Worked steps in fitting a nanobody to a bacterial DUF4926 domain

The target is a DUF4926 domain-containing protein from Xanthomonadaceae; the DUF label marks a protein domain of unknown function. The binder is a nanobody, a single antibody domain that meets its target mainly through three loops, CDR1, CDR2 and CDR3. All the structures here are computer models, and every verdict on binding is computed from them rather than measured. Residues are numbered in sequence along each chain as shown.

Target sequence: MSAIRELDVVRVISLEGMRCGLEERYARAPRIGDIAAVVMLLRAPKHADGYLCECVAEDGATCWLATFPRGSIEAVVATP

Starting binder sequence: QVQLVESGGGLVRTGGSLRLSCAASGSSSRNYMFKWYRQAPGLQREWIATILTDDRISYASSVEGRFTGSRENEETVYLYLNNLEPEDTAVYYCEVTDLWTMEQYWGQGTQVTVSS

The predicted pose of the binder on its target:
Amino acid sequence: MSAIRELDVVRVISLEGMRCGLEERYARAPRIGDIAAVVMLLRAPKHADGYLCECVAEDGATCWLATFPRGSIEAVVATP
Amino acid sequence: QVQLVESGGGLVRTGGSLRLSCAASGSSSRNYMFKWYRQAPGLQREWIATILTDDRISYASSVEGRFTGSRENEETVYLYLNNLEPEDTAVYYCEVTDLWTMEQYWGQGTQVTVSS
Repeated sequence: MSAIRELDVVRVISLEGMRCGLEERYARAPRIGDIAAVVMLLRAPKHADGYLCECVAEDGATCWLATFPRGSIEAVVATP
Repeated sequence: QVQLVESGGGLVRTGGSLRLSCAASGSSSRNYMFKWYRQAPGLQREWIATILTDDRISYASSVEGRFTGSRENEETVYLYLNNLEPEDTAVYYCEVTDLWTMEQYWGQGTQVTVSS
């Protein structure tokens, strides 16, 4: 399983451990199968790695912004 | 458990400048996303800026070019208010999101008053 980096494209494969922000401008909560971009790697002492992800609709609007553990996402498009 | 301290508001003439600050504490992960909002009397609260990282800062169109956000460190951000106009008069609020939990916390607000 390759490392996931900022700007990588990922697929949501589980909602276990997911945390979703409550923003009035977001259209919906994450769903399994969603495609998202990693916008930040979350690291802290005594914590497993976390991944802040953004799902963007075709028109450029944010569908959701949410945090996932590594096991709940999978890389979709390999970076060069 | 996250606590916020806002400061920097005050009275300033049209064309003047102020620096607002927001400091967060209490999260063991210290992964914070900061947002600035303002609310004038009788109006709905308006989002004005989001500070996610040093390099990912976004602004509402009403303030872009005049207001600049910056992040001093993991726990402290600033909002520089330049070329202030009377319609910028409002209580300015900081909101912080603990990115580990996605829980949101609000400050008490700081008053900005712009006189003509």

In the starting model, all three binder loops touch the target. In CDR3, W100 lies against the target's L42, H47, A48 and D49, L99 sits among the target's M40, L42 and L52 while its backbone hydrogen-bonds to T67, and M102 covers R19 and C20. In CDR1, N31 meets the target's L42, M33 meets L65, and K35 forms a salt bridge with E23, though the target's R25, also positive, is close by. In CDR2, the binder's L52 rests on the target's M40 and L52, while R56 touches V39 and pairs with E54. One awkward spot is the binder's E95, which lies near the target's E23, negative beside negative.

Each step below changes the running best, which at first is this starting design. A mutation is carried forward only if the changed design is predicted to be better.

Q: Does M33E+R56K+W100F confer improved recognition of the target?

A: No, recognition is predicted to worsen, and the starting design remains the running best. Before the change, M33 sits on the target's L65, R56 touches V39 and pairs with E54, and W100 covers L42, H47, A48 and D49. The new complex has no reliable model, so the replacement contacts are unknown. M33E probably hurts, since it puts a charge where an oily side chain met an oily leucine, but the three mutations came together and the blame can't be divided.

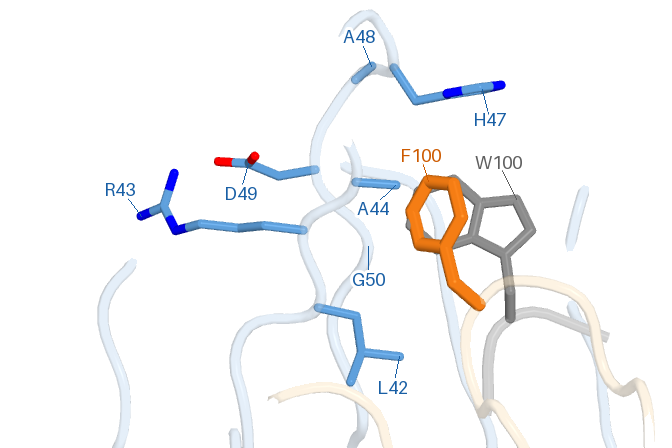
W100F in close-up, with the old side chain in gray, the new one in orange and the target's L42, R43, A44, H47, A48, D49 and G50 in blue. Here and below, any dashes link polar atoms that lie close in one sampled model; the text follows the consensus of the predictions, so the two can differ.

Q: My supervisor asked me to check this, so I would be grateful for your help: is the S28Q version of the binder a better binder than the running best?

A: No, the two are predicted to be on par, and S28 stays. This CDR1 serine has no steady contact with the target. The longer glutamine only grazes the target's P45, and so slight a touch plausibly changes little.

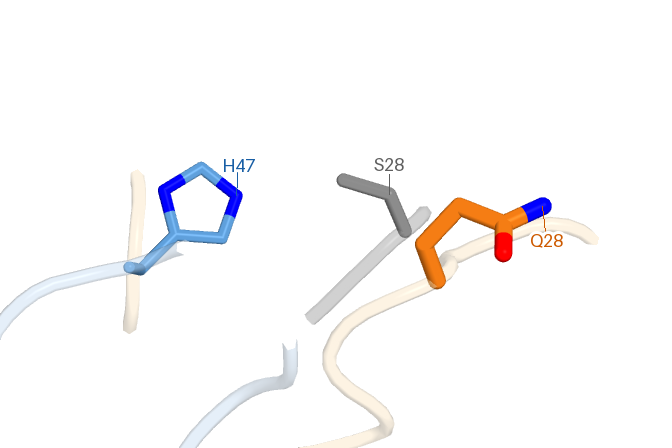
S28Q in close-up, with the target's H47 drawn.

Q: I'm worried K35I+T50V+T53Q+R56K might wreck binding. Should I be?

A: Yes, binding is predicted to worsen, so the running best is unchanged. K35 in CDR1 starts with a salt bridge to the target's E23. In CDR2, T50 and T53 lightly touch R25 and M40, and R56 holds V39 and E54. The changed complex can't be modelled with confidence. A likely contributor is K35I, because isoleucine has no charge to offer E23, but the four mutations are not tested separately.

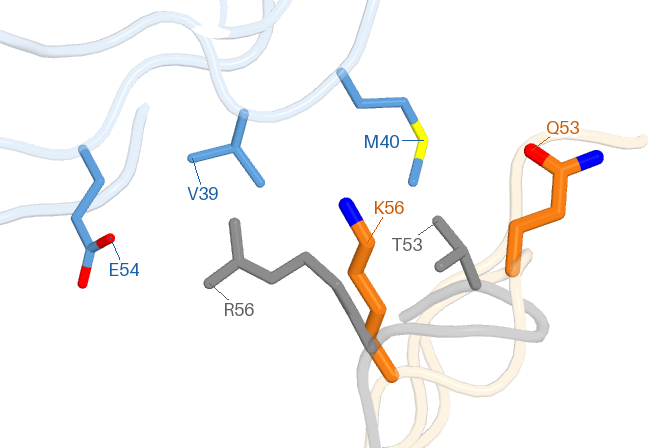
R56K and T53Q in close-up, with the target's V39, M40 and E54 drawn.

Q: Does S28D+T53S+W100F+T101S confer improved recognition of the target?

A: Yes, recognition is predicted to improve, and this design becomes the running best. In CDR3, F100 keeps the target's L42 and H47, gives up A48 and D49, and gains R43 and A44. D28 in CDR1 now lightly touches A44, P45 and H47, where S28 had no steady contact. S53 and S101 keep the slight contacts their threonines had, with M40 and R19, and the neighbouring L99 lets go of M40. Phenylalanine plausibly suits position 100 because it is still a large, oily ring, but the gain belongs to the group of four.

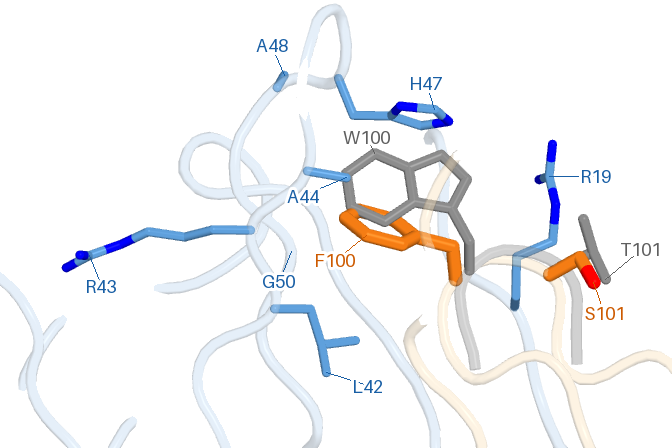
W100F and T101S in close-up, with the target's R19, L42, R43, A44, H47, A48 and G50 drawn.

Q: Is the S29Q+K35E+L99M+F100S version a better binder than the running best? My supervisor would like to know.

A: No, it's predicted to be a much poorer binder, and it is dropped. Until now S29 brushes the target's R43, A44 and H47, K35 pairs with E23, L99 sits on L42 and L52 with its backbone bonded to T67, and F100 covers L42, R43, A44 and H47. None of the replacements can be placed reliably. K35E would set a negative charge facing the target's E23, which probably repels it, though the other three changes may matter as much.

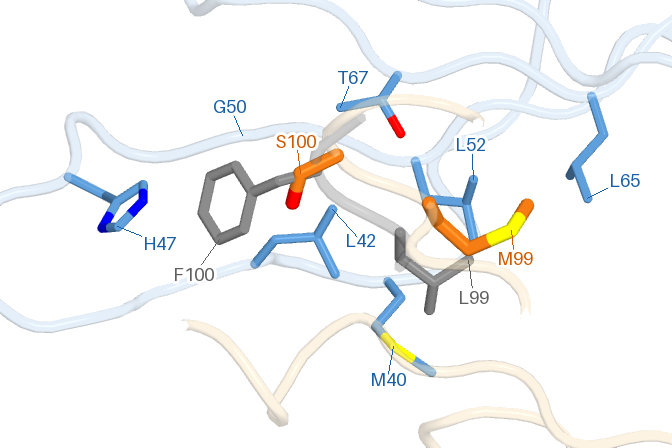
F100S and L99M in close-up, the variant laid onto the earlier design's pose, with the target's M40, L42, H47, G50, L52, L65 and T67 drawn.

Q: I'm worried L99F might wreck binding. Should I be?

A: Yes, binding is predicted to worsen badly, and L99 is kept. This CDR3 leucine lies against the target's L42 and L52, and its backbone hydrogen-bonds to T67. With phenylalanine there, no trustworthy model emerges. Both side chains are oily, so the added size of the ring is the likelier problem.

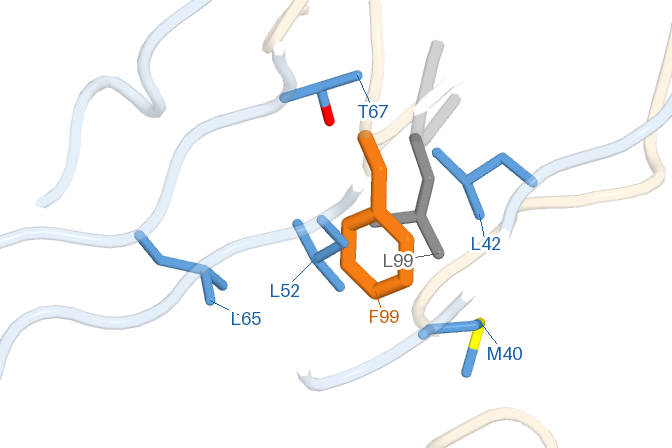
L99F in close-up, the variant laid onto the earlier design's pose, with the target's M40, L42, L52, L65 and T67 drawn.

Q: Does F100H confer improved recognition of the target?

A: No, recognition is predicted to worsen by a wide margin, so F100 stays. The phenylalanine touches the target's L42, R43, A44 and H47, and the histidine can't be placed with confidence. Histidine is also a ring, but a more polar one, which probably makes it a weaker partner for oily L42.

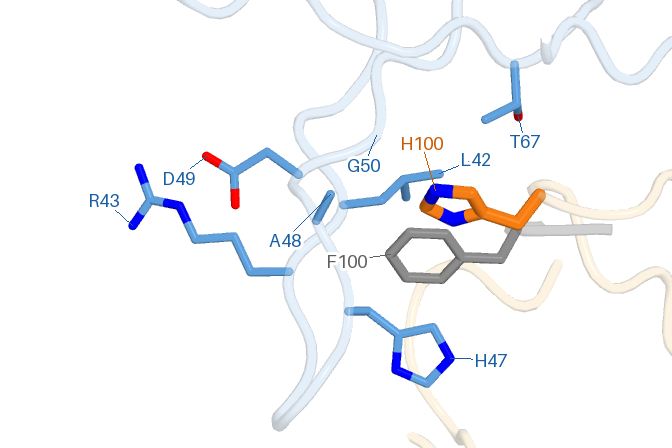
F100H in close-up, the variant laid onto the earlier design's pose, with the target's L42, R43, H47, A48, D49, G50 and T67 drawn.

Q: Would the L52Y version be a better binder than the running best? My supervisor asked me to check.

A: No, it's predicted to be a poorer binder, and the binder's L52 is retained. That CDR2 leucine rests on the target's M40. In the new model the nanobody sits differently, and Y52 lies against the target's L7 and V39 instead. Tyrosine is larger and more polar than leucine, so it may not fit in the old arrangement.

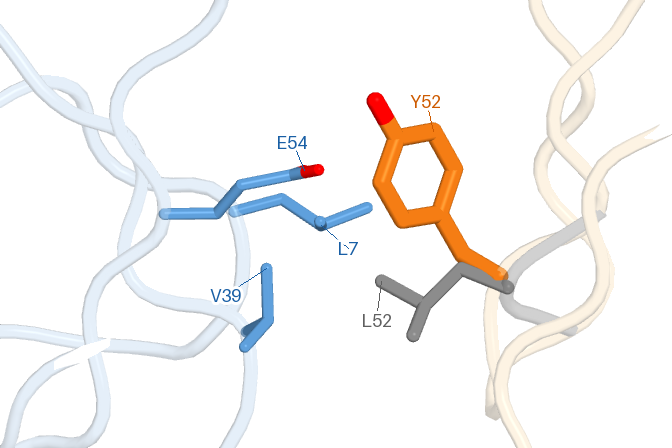
L52Y in close-up, the old binder laid onto the new pose, with the target's L7, V39 and E54 drawn.

Q: I'm worried N31R might wreck binding. Should I be?

A: Yes, binding is predicted to fall sharply, and the mutation is not kept. N31 in CDR1 lies on the target's L42, and its side chain hydrogen-bonds to the backbone of R43. The arginine version gives no dependable model. The likely trouble is charge, since R31 would bring a second positive group close to the target's R43.

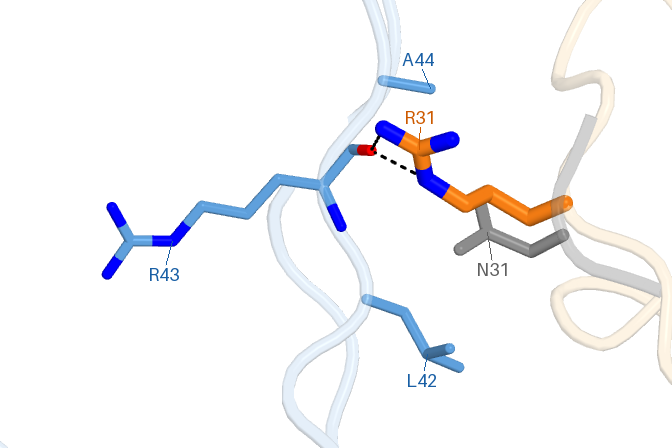
N31R in close-up, with the target's L42, R43 and A44 drawn.

Q: Does N31L confer improved recognition of the target?

A: Yes, recognition is predicted to improve, and N31L joins the running best. L31 still lies on the target's L42 but loses the hydrogen bond to R43's backbone. The mutation is tested alone, so the gain is its own. An oily side chain against oily L42 presumably outweighs the lost bond.

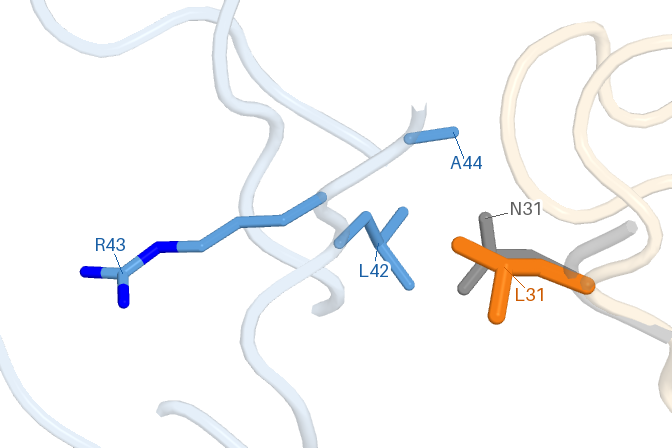
N31L in close-up, with the target's L42, R43 and A44 drawn.

Q: Is M102Y an improvement on the running best? I'm checking for my supervisor and would be grateful for your help.

A: No, it's predicted to be a far poorer binder, and M102 remains. This CDR3 methionine covers the target's R19, C20 and G21. The tyrosine version has no reliable pose. Tyrosine is bulkier and more polar than methionine, and either difference could be the reason.

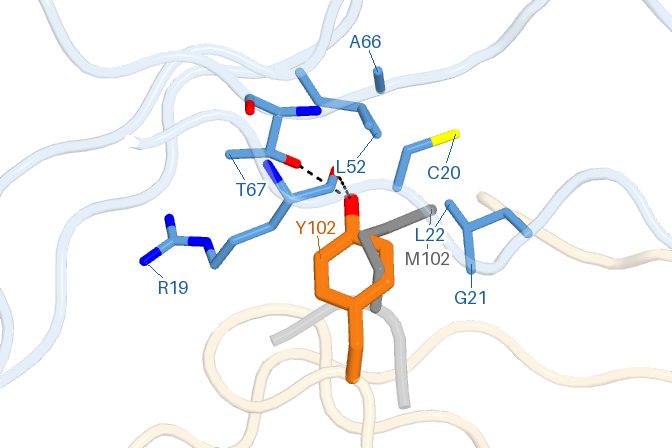
M102Y in close-up, with the target's R19, C20, G21, L22, L52, A66 and T67 drawn.

Q: I'm worried F100V might wreck binding. Should I be?

A: Yes, binding is predicted to suffer heavily, so F100 stays again. It spans the target's L42, R43, A44 and H47, and with valine the model is too uncertain to show what remains. Valine is oily but much smaller and has no ring, so it probably covers too little of this patch.

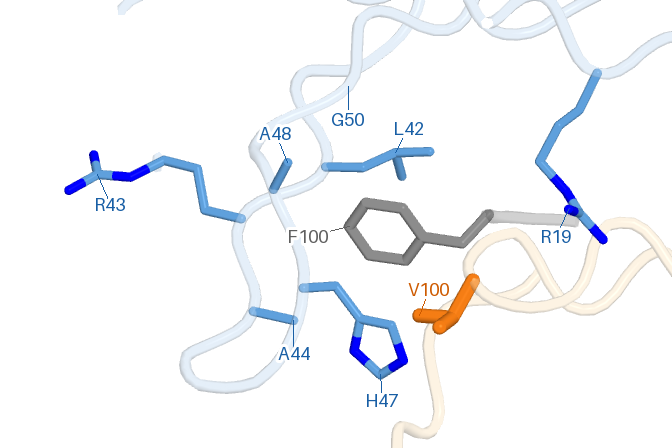
F100V in close-up, with the target's R19, L42, R43, A44, H47, A48 and G50 drawn.

Q: Does D54A confer improved recognition of the target?

A: Yes, recognition is predicted to improve, and D54A is carried forward. Position 54, in CDR2, has no steady contact with the target before or after. The one gain is elsewhere, where M102 now also touches the target's E24. The contacts do not really explain why this helps.

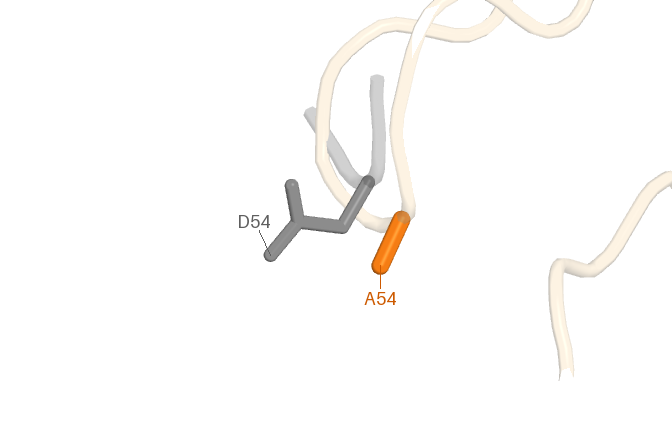
D54A in close-up, with no target residue close enough to be drawn.

Q: My supervisor wonders whether the D28T+L31R+F100L version is a better binder than the running best. Is it?

A: No, it's predicted to be a much poorer one, and all three mutations are dropped. D28 lightly touches the target's H47, L31 lies on L42, and F100 covers L42, R43, A44 and H47. The new contacts can't be modelled with confidence. L31R probably brings back the clash of positive charges with the target's R43, but the step doesn't show how much each mutation costs.

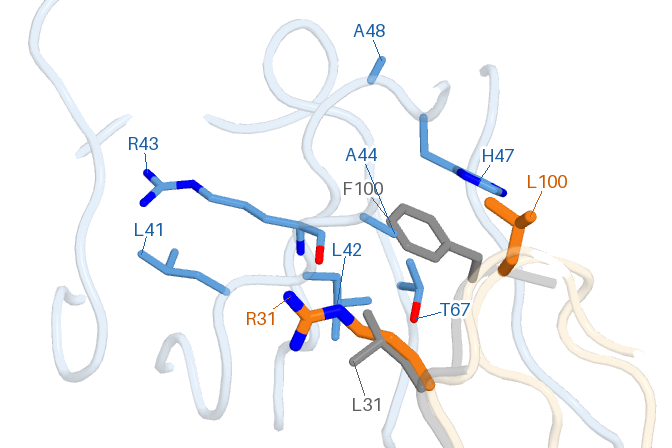
F100L and L31R in close-up, the variant laid onto the earlier design's pose, with the target's L41, L42, R43, A44, H47, A48 and T67 drawn.

Q: I'm worried R30K+R56K+D98E might wreck binding. Should I be?

A: No, the trio is predicted to enhance it, and this becomes the running best. R56 in CDR2 now pairs with the target's E6, and its side chain also hydrogen-bonds to V39's backbone. K56 keeps the salt bridge and loses that bond. Positions 30, in CDR1, and 98, in CDR3, have no steady contact either way. Each swap keeps its charge, which may be why nothing is upset, but the contacts don't account for the gain.

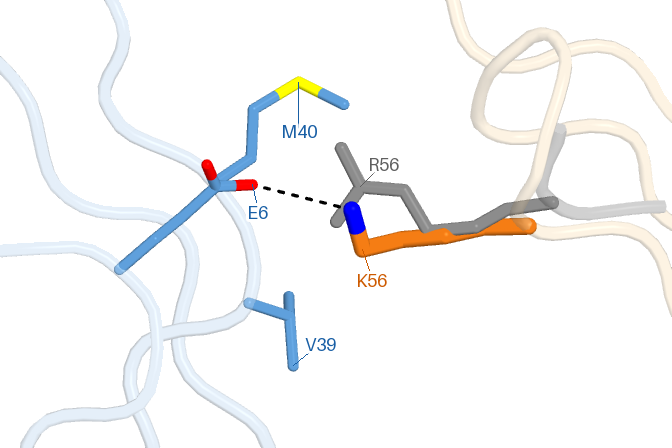
R56K in close-up, with the target's E6, V39 and M40 drawn.

Q: Does L31K+K35R+T97S+L99F confer improved recognition of the target?

A: No, recognition is predicted to worsen greatly, and the running best stands. K31 swaps the contact with the target's L42 for a light touch on R43. R35 moves the salt bridge from E24 to E23. F99 keeps L42, L52 and the backbone bond to T67 and adds M40, while position 97 has no steady contact before or after. S29 gains H47, but M33 loses E24 and L65, and the binder's L52 loses M40. A positive K31 beside R43 is a likely part of the cost, which the four mutations share.

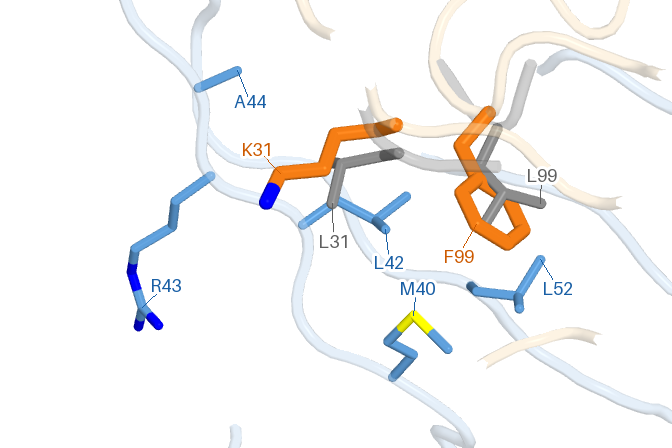
L99F and L31K in close-up, with the target's M40, L42, R43, A44 and L52 drawn.

Q: My supervisor asked about L31I+S58T+Q104S: is that version a better binder than the running best?

A: No, it's predicted to be a poorer binder, and the running best is kept. I31 makes only slight contact with the target's M40, L42 and R43, where L31 sat firmly on L42. In CDR3, Q104 touches E23 and hydrogen-bonds to E24, and S104 has no steady contact at all. Position 58, in CDR2, has none in either version. M33 and M102 also lose E24, though M102 gains G21. Serine is probably too short to replace glutamine here, but the three changes are not separated.

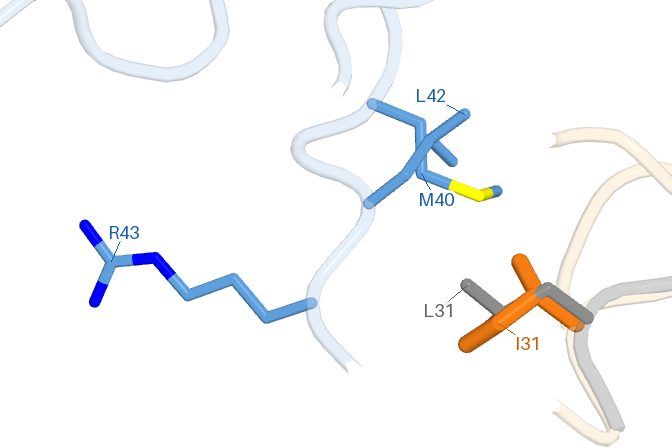
L31I in close-up, with the target's M40, L42 and R43 drawn.

The best design overall is therefore the one reached with R30K+R56K+D98E. It differs from the start by S28D, R30K, N31L, T53S, D54A, R56K, D98E, W100F and T101S. It is predicted to bind far better than the starting design, and its interface is modelled with confidence.

Final binder sequence: QVQLVESGGGLVRTGGSLRLSCAASGSDSKLYMFKWYRQAPGLQREWIATILSADKISYASSVEGRFTGSRENEETVYLYLNNLEPEDTAVYYCEVTELFSMEQYWGQGTQVTVSS

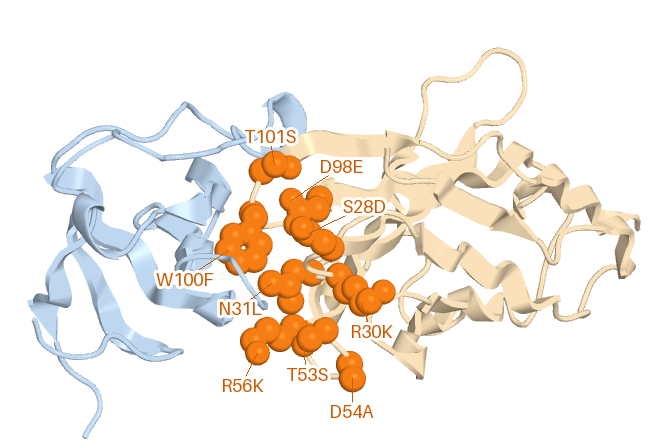
The whole final complex, with the target in pale blue, the binder in pale orange and the side chains that differ from the start as orange spheres.

What does this target want from a binder? The predictions favor an oily centre held in place by charged and polar contacts at its edges. At the centre, CDR3 position 100 faces the target's L42, R43, A44 and H47 and favors phenylalanine. Histidine and valine each fail there on their own, and serine and leucine fail in groups. Position 99 favors leucine against the target's L42 and L52, since phenylalanine alone is strongly disfavored. Position 102 favors methionine over tyrosine, and CDR2 position 52 favors leucine over tyrosine. At position 31, leucine on the target's L42 is the clearest single gain. Arginine alone does badly there, and the groups containing arginine, lysine or isoleucine also lose.

At the edges, K35 pairs with the target's E24 in the final model, and every group that replaces it does worse, even the one with arginine. Position 56 suits a positive side chain facing the target's E6. R56K appears in both losing and winning groups, so its own effect is unsettled. Q104 reaches E23 and E24, and M33 touches E24 and L65; the groups that change either one lose, which is suggestive but not proof.

The predictions advise against placing positive charge near the target's R43, negative charge near E23 and E24, or small or polar side chains where F100 sits. D54A is a reminder that a residue with no steady contact can still matter, for reasons the contacts don't reveal.